# Side-chain swaps in a nanobody against ribosome-binding factor A

The target is ribosome-binding factor A from Mycoplasmoides, a bacterial protein that helps the small ribosomal subunit mature. The site comprises helical residues I22 to E24, the loop residues I25, Y26 and D27, helical V30, and a further helical surface running from A65 to Q79. All structures here are computer models, and every binding outcome is predicted from them rather than measured.

Target sequence: MASYRKQRIENDIIRLINRTIINEIYDPVVKLGHVSHVKLSADFFHAVVYLDCYDRSQIQTVVNAFKKAQGVFSQMLAQNLYLAKSVKLHFVKDDAIDNALKIEQIINSLKN

Starting nanobody sequence: DVQLVESGGGLVHPGGSLRLSCAASGRTFSTYQMGWFRQAPGKDREFVAAISRDGSRTYYADSVQGRFTISRDNDKNSVYLQMNSLKPEDTAVYYCAAPKIMLKRFRPSFLDYWGRGTQVTVSS

Predicted complex (target, then binder):
Amino acid sequence: MASYRKQRIENDIIRLINRTIINEIYDPVVKLGHVSHVKLSADFFHAVVYLDCYDRSQIQTVVNAFKKAQGVFSQMLAQNLYLAKSVKLHFVKDDAIDNALKIEQIINSLKN
Amino acid sequence: DVQLVESGGGLVHPGGSLRLSCAASGRTFSTYQMGWFRQAPGKDREFVAAISRDGSRTYYADSVQGRFTISRDNDKNSVYLQMNSLKPEDTAVYYCAAPKIMLKRFRPSFLDYWGRGTQVTVSS
Repeated sequence: MASYRKQRIENDIIRLINRTIINEIYDPVVKLGHVSHVKLSADFFHAVVYLDCYDRSQIQTVVNAFKKAQGVFSQMLAQNLYLAKSVKLHFVKDDAIDNALKIEQIINSLKN
Repeated sequence: DVQLVESGGGLVHPGGSLRLSCAASGRTFSTYQMGWFRQAPGKDREFVAAISRDGSRTYYADSVQGRFTISRDNDKNSVYLQMNSLKPEDTAVYYCAAPKIMLKRFRPSFLDYWGRGTQVTVSS
């Protein structure tokens, strides 16, 4: 059951980010992107948010726009996601070829 | 980084007018939505007006609609708030602010850059 709680929180983060894009953000570059999936760290303090977009040549521009909006997303998560500590967001491009290795490297670099 | 400095505040009688200015430092002023907020003593900071990057779209709080006009001059890196038909309820410190990203709703918690504020006092 701990894995079900982690997955539910990951799904809640996806829903909150997507709602925030629709309801609070007007930036056309942020609107080019969407969240593919989220991986929450075991301690629940870090979330890796994977981003995709239709025109893959713009994916880094989309990631950079999400990073600029990080404060907005963090505030919405803090207000709507009832965890003991706020979750730090890490926006990365969704690269299917190396996705599993990238998740592991990011999570491992954040421990310690 | 962008620095914002408000000016033009002061004491004015009810029914009077005042024009606030917000000067921005930075080379990319035209890439920012801009807004005005105000805070009366003992109250939360409230939205007053916002303007799009190119000035083509403006938004107002209901309490100021028809009395206040926001405008911008991107060549002078400035945003203005023309305040007409002033009421004692308009007494507050007025702040200009901008987000890093374009927003649909100008919530104070979403804004990244704030000026230091300018006092407006409306009294008889």

Residues are numbered sequentially along each chain, not by an antibody scheme. The 124-residue nanobody initially binds through CDR3. Its K100 and I101 lie against target K68 and A69, respectively, while M102 and K104 pair their backbones with the target's E24 to D27 stretch. Binder R105 and R107 form salt bridges with target E24, and S109 and F110 rest near target Q75.

Each trial applies a set of swaps to the parent, the best design so far. Swaps always refer to the binder and lie in CDR3 unless stated otherwise.

## Trial 1: L103V + R105N

With L103V + R105N, predicted affinity falls sharply, and no reliable pose emerges. In the parent, L103 only grazes target E24 to Y26 and V72, while R105 forms a salt bridge with E24. Valine is shorter and asparagine is uncharged, so either altered loop packing or the missing charge could contribute.

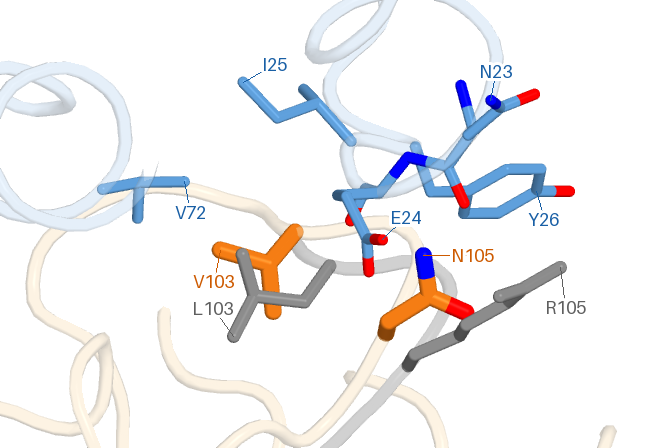
L103V + R105N near target E24, I25, Y26 and V72, with old side chains in gray, new ones in orange and target residues in blue. Here and below, any dashes link polar atoms that lie close in one sampled model; the text follows the consensus of the predictions, so the two can differ.

## Trial 2: I101V + L103N

The I101V + L103N variant is far inferior by the score and has no dependable pose. Parent I101 lies against target D27, V30, A65 and A69. Valine offers this largely nonpolar patch one carbon fewer, and asparagine puts a polar group near target I25 and V72. Both may weaken hydrophobic packing.

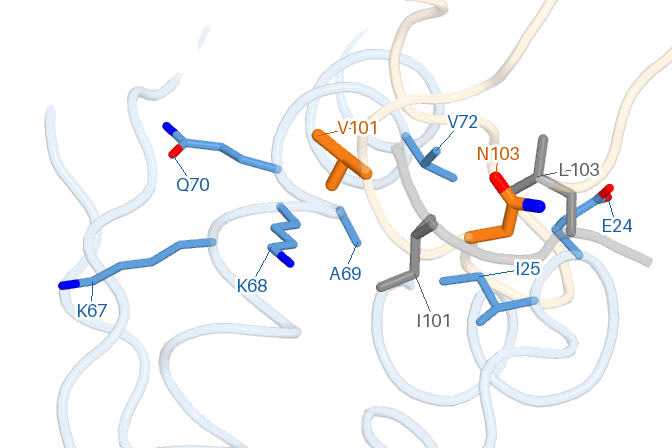
I101V + L103N with target I25, K68, A69 and V72.

## Trial 3: R53N + Y59T

Predicted affinity rises with the CDR2 swaps R53N + Y59T. Neither position touches the target consistently before or after, so the contacts do not explain the gain. Both swaps carry forward into the new parent.

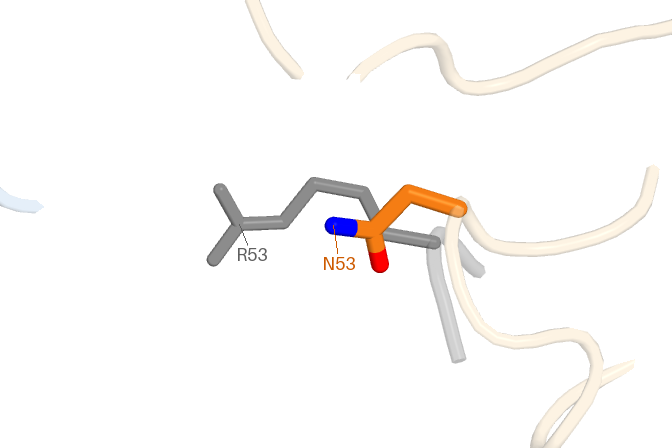
R53N, with no target residue close enough to be drawn.

## Trial 4: R105T + L111F + D112Y

R105T + L111F + D112Y is superior by the score and becomes the parent. T105 replaces the salt bridge to target E24 with a hydrogen bond and packing, suggesting that a small hydroxyl side chain can serve this carboxylate. Positions 111 and 112 have no persistent target contact in either design. Elsewhere, binder R57 in CDR2 settles against target Y26, K104 packs against target N23, and R107 gains a hydrogen bond to target Q79. The gain belongs to the three swaps together.

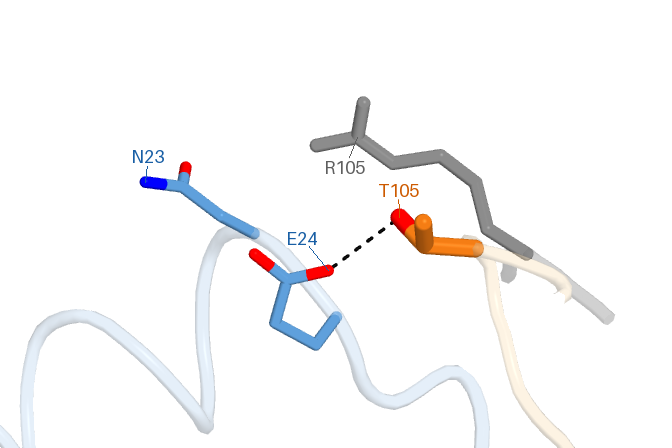
R105T beside target N23 and E24.

## Trial 5: I101L + M102G + T105R

Combining I101L + M102G + T105R causes a large fall in predicted affinity, with no credible pose. Parent I101 now contacts target I25, D27, K68 and A69, and M102 pairs its backbone with Y26 and D27. Leucine changes the branching, while glycine removes a side chain and may loosen the paired backbone. Arginine gives up the hydroxyl at 105, although it was compatible with the starting pose.

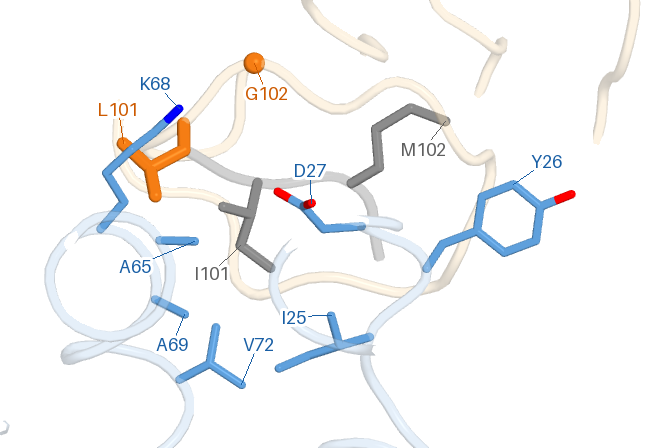
I101L + M102G with target I25, Y26, D27, K68 and A69.

## Trial 6: T105I + S109G

For T105I + S109G, predicted affinity falls. I105 still lies against target E24 but cannot hydrogen-bond through its side chain, and G109 scarcely reaches Q75, which serine packed against. Binder R107 also loses its hydrogen bond to target Q79. Removing the two hydroxyl side chains plausibly weakens this polar part of the interface.

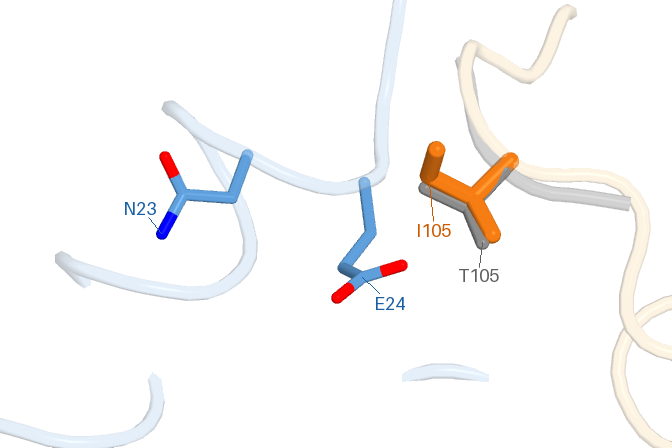
T105I beside target N23 and E24.

## Trial 7: K100Q + M102F + K104M

K100Q + M102F + K104M proves far inferior by the score. Q100 packs against target K68 more fully than lysine did, and F102 retains the backbone pairing while adding contacts with D27. M104 keeps its backbone bond to target E24 and removes a like-charge approach to K31, but loses the hydrogen bond to I22 and the packing on N23. Those losses may matter, though the mixed contact changes do not clearly explain so large a drop.

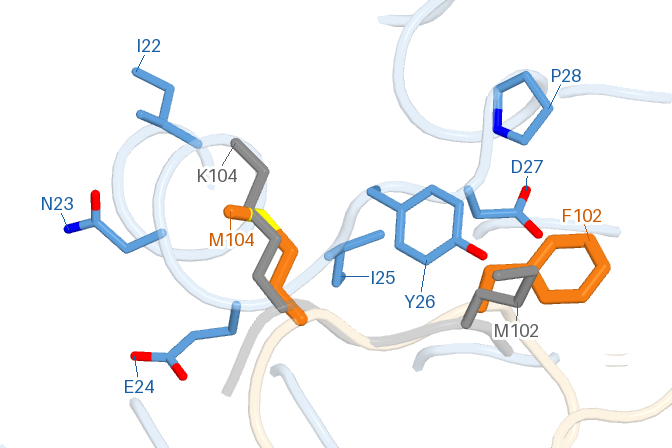
M102F + K104M along target I22 to D27.

## Trial 8: I101Y + M102K + R107Y

Under I101Y + M102K + R107Y, predicted affinity falls steeply and the nanobody adopts a different pose. Y101 moves to target M76 and Q79, and K102 trades backbone pairing with Y26 and D27 for a backbone hydrogen bond to Q75. Y107, unable to form arginine's salt bridge with target E24, lies against I25, A69 and V72, near where I101 sat. The added bulk and relocated charge appear incompatible with the original arrangement.

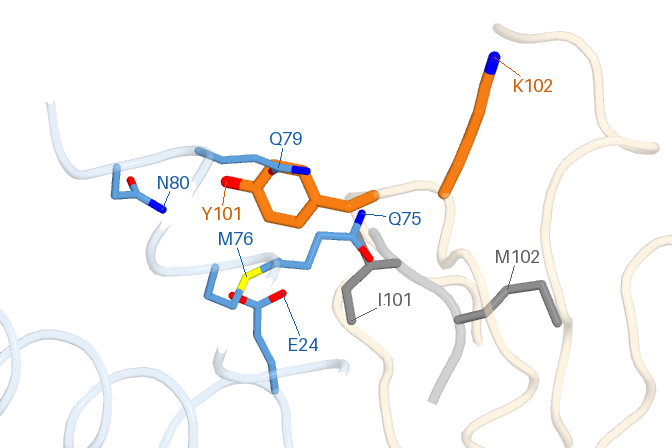
I101Y + M102K with target Q75, M76 and Q79.

## Trial 9: R57L + K104W + T105H

The set R57L + K104W + T105H is much inferior by the score, and its pose is unresolved. In the parent, R57 of CDR2 rests on target Y26, K104 runs along I22 to Y26, and T105 hydrogen-bonds to E24. Two rings in place of a flexible lysine and a small threonine may crowd this stretch, while leucine shortens the reach toward Y26.

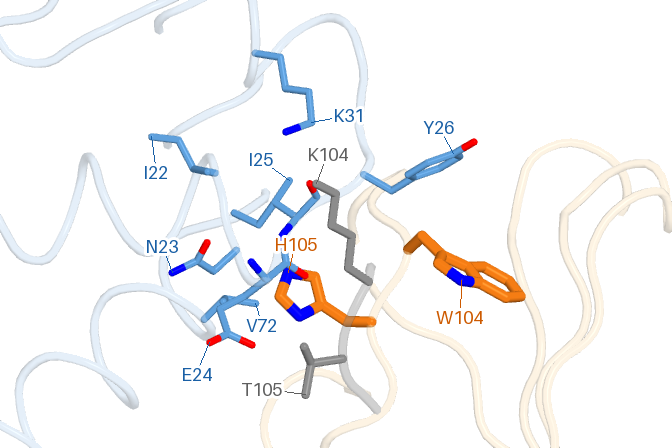
K104W + T105H with target I22 to Y26 and K31.

## Trial 10: I101T + F110Y

Predicted affinity drops heavily with I101T + F110Y, and no convincing pose remains. Each swap introduces a hydroxyl at a hydrophobic contact: I101 against target I25 and A69, and F110 against V72 and M76, with E24 and Q75 alongside. Burying either group without a hydrogen-bond partner could be costly.

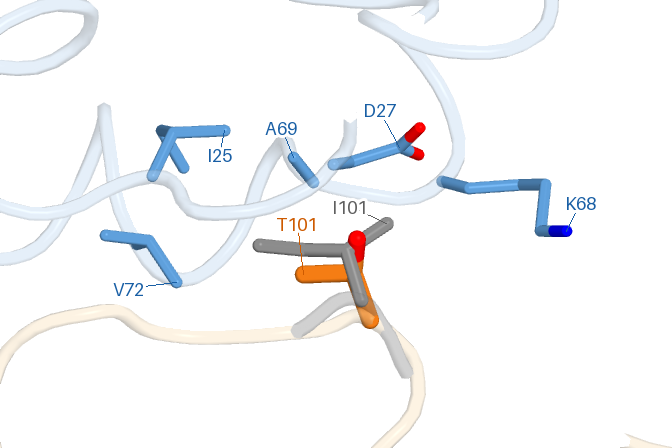
I101T among target I25, D27, K68, A69 and V72.

## Trial 11: R57A + T105I + F110L

R57A + T105I + F110L is inferior by the score. A57 in CDR2 hardly reaches target Y26, I105 again lacks the hydrogen bond to E24, and L110 keeps V72 and Q75 but loses E24 and M76. Binder I101 shifts from target I25 and K68 toward V30 and A65, while R107 switches its hydrogen bond from target Q79 to Q75. The smaller side chains at 57 and 110 seem to cover the site less completely.

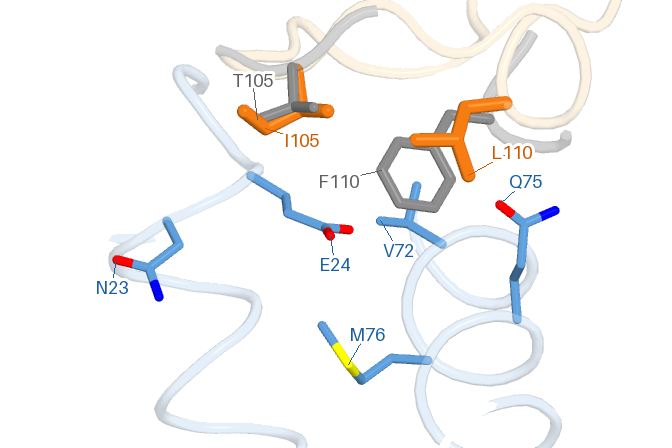
T105I + F110L with target E24, V72, Q75 and M76.

## Trial 12: M102K + L103M + F110V

After M102K + L103M + F110V, predicted affinity falls markedly and the model gives no trustworthy pose. Valine is probably too short to span target E24, V72, Q75 and M76 as F110 does. Lysine adds charge where M102 lies on target Y26, and methionine reshapes the light contact made by L103. Their separate effects are unknown.

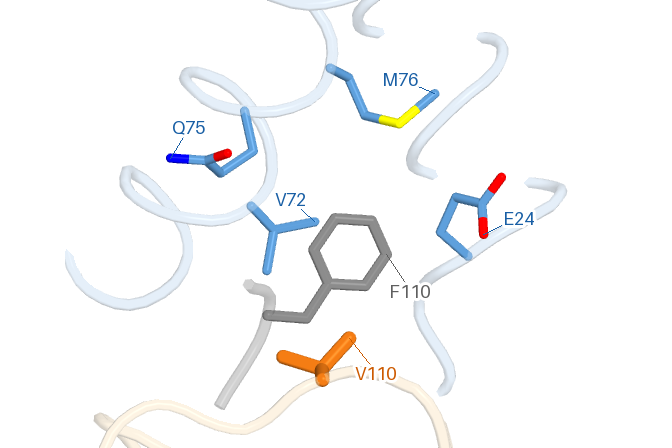
F110V facing target E24, V72, Q75 and M76.

## Trial 13: I101N + K104L

The pair I101N + K104L is far inferior by the score, without a well-defined pose. Asparagine brings an amide to the patch around target I25 and A69. Leucine lacks the amine that lets K104 hydrogen-bond to the backbone of target I22. Each swap reverses the polarity of its position, which may explain the loss.

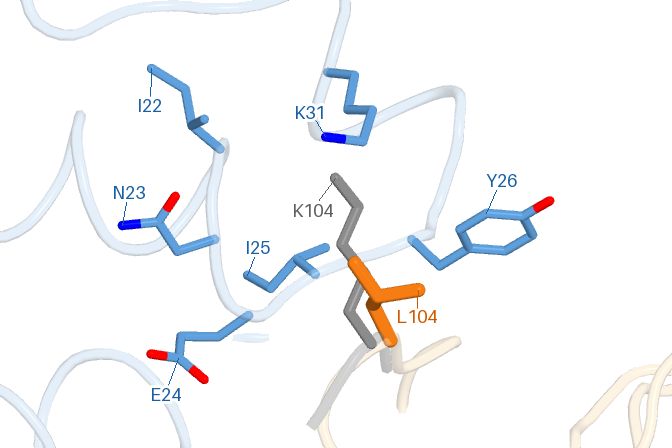
K104L beside target I22 to Y26 and K31.

## Trial 14: L103F + F110M

L103F + F110M brings a steep fall in predicted affinity and no reliable pose. Both parent residues approach target E24 and V72, L103 lightly and F110 closely. The swaps preserve hydrophobicity but move the aromatic ring from 110 to 103, suggesting that shape matters here as well.

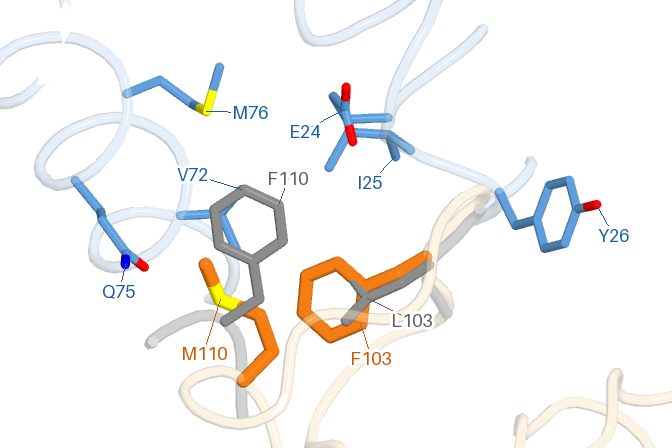
L103F + F110M with target E24, I25, V72, Q75 and M76.

## Trial 15: P99I + K100N

With P99I + K100N, predicted affinity rises, and both swaps pass into the parent. I99 lightly touches target V72, whereas proline made no lasting contact. N100 packs against target K68, which lysine only brushed. Binder M102 gains packing and a backbone hydrogen bond with target D27, and T105 adds backbone pairing with target E24. Binder I101 loses target I25, and K104 loses its packing on target N23 and Y26.

Removing proline's constraint and a positive charge beside target K68 may let the loop seat better. Neutrality at 100 is not sufficient in every context, since the variant carrying K100Q fared poorly.

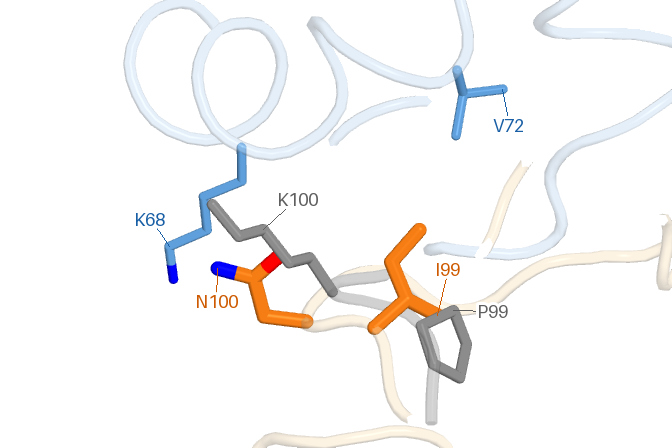
P99I + K100N with target K68 and V72.

## Trial 16: R107H + S109Y

The variant carrying R107H + S109Y is inferior by the score. H107 loses both the salt bridge to target E24 and the hydrogen bond to Q79. Y109 keeps Q75 and adds packing and a hydrogen bond with Q79, but this apparently does not compensate. Binder T105 also loses its backbone pairing with target E24, and K104 approaches the like charge of target K31.

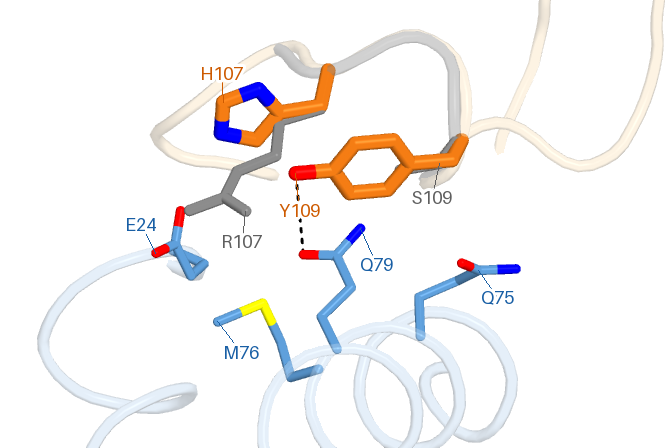
R107H + S109Y with target E24, Q75, M76 and Q79.

## Trial 17: N100T + M102Q + R107N

Predicted affinity falls for N100T + M102Q + R107N. T100 adds a hydrogen bond to the backbone of target K68, and Q102 keeps the pairing with Y26 and D27 but loses the extra bond to D27. N107 gives up the E24 salt bridge and only skims Q79. Binder T105 loses its backbone pairing with target E24, and Y112 loses a hydrogen bond that the parent makes to the backbone of target V72. As in trial 16, the loss of the long, charged arginine is a plausible contributor.

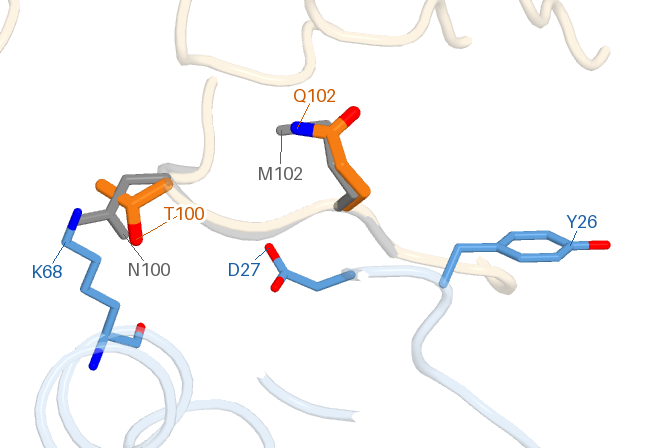
N100T + M102Q with target Y26, D27 and K68.

## Trial 18: I99V + T105R + Y112F

I99V + T105R + Y112F is far inferior by the score. In this parent, Y112 hydrogen-bonds to the backbone of target K68, G71 and V72. F112 lacks the hydroxyl and only packs against G71, V72 and Q75. R105 lies against target E24 with neither threonine's hydrogen bonds nor a salt bridge, while V99 still grazes V72.

Binder N100 and I101 also lose target K68, and M102 loses its extra bond to target D27, although S109 gains one to target Q79. The lost hydrogen bonds at 105 and 112 are the likeliest explanation.

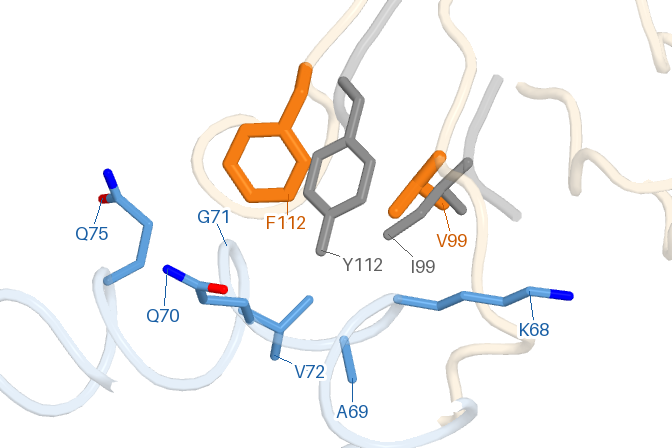
I99V + Y112F along target K68 to V72 and Q75.

## Trial 19: S56G + M102Q + Y112D

On S56G + M102Q + Y112D, predicted affinity falls sharply and the pose changes. Position 56 in CDR2 has no consistent target contact in either design. Q102 leaves target Y26 and D27 for faint contacts with D12 and N80 to Y82, while D112 forms a salt bridge with target R19. M102Q kept the pose in trial 17, so the loss of Y112 is the stronger suspect, though it is not isolated.

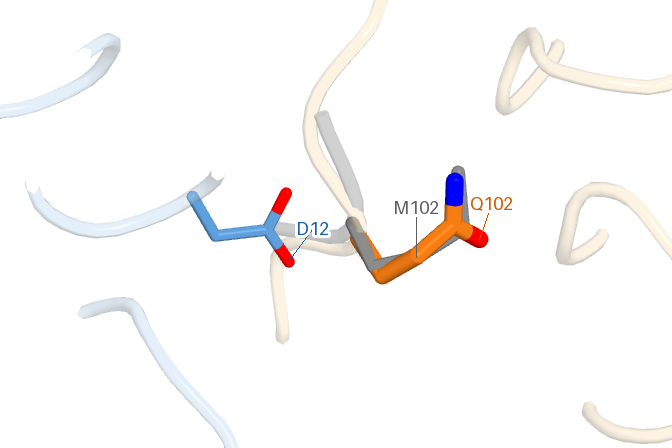
M102Q with target D12.

## The resulting design

The best design is that of trial 15, carrying R53N + Y59T + P99I + K100N + R105T + L111F + D112Y. It is far superior to the start by the score, and its interface is modeled with confidence.

Final nanobody sequence: DVQLVESGGGLVHPGGSLRLSCAASGRTFSTYQMGWFRQAPGKDREFVAAISNDGSRTTYADSVQGRFTISRDNDKNSVYLQMNSLKPEDTAVYYCAAINIMLKTFRPSFFYYWGRGTQVTVSS

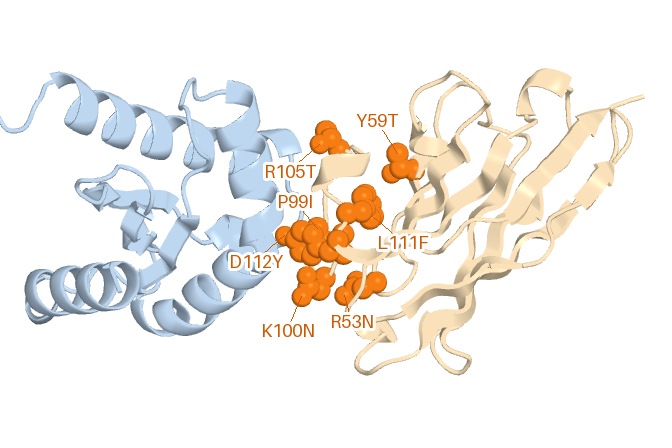
The whole final complex, with the target in pale blue, the binder in pale orange and side chains that differ from the start as orange spheres.

## What the predictions favor at this site

Every trial combines swaps, so preferences at individual positions are inferences. The modeled interface rests on CDR3, whose residues 102, 104 and 105 pair their backbones with target E24, Y26 and D27. Methionine, lysine and threonine are favored there, with the T105 hydroxyl also able to bond to E24. Arginine at binder 107 links target E24 and Q79, and tyrosine at 112 supplies hydrogen bonds to the target backbone at K68, G71 and V72.

The favored hydrophobic side chains have particular shapes: isoleucine at binder 101 by target K68 and A69, leucine at 103 against V72, and phenylalanine at 110 across V72, Q75 and M76. At the edges, the predictions favor neutral N100 beside target K68, together with I99, and retain S109 on target Q75 and R57 on target Y26.

The predictions argue against polar or reshaped side chains at 101, 103 and 110, glycine or lysine at 102, and hydrophobic replacements at 104. They also disfavor giving up the charge at 107 or the hydroxyls at 105 and 112.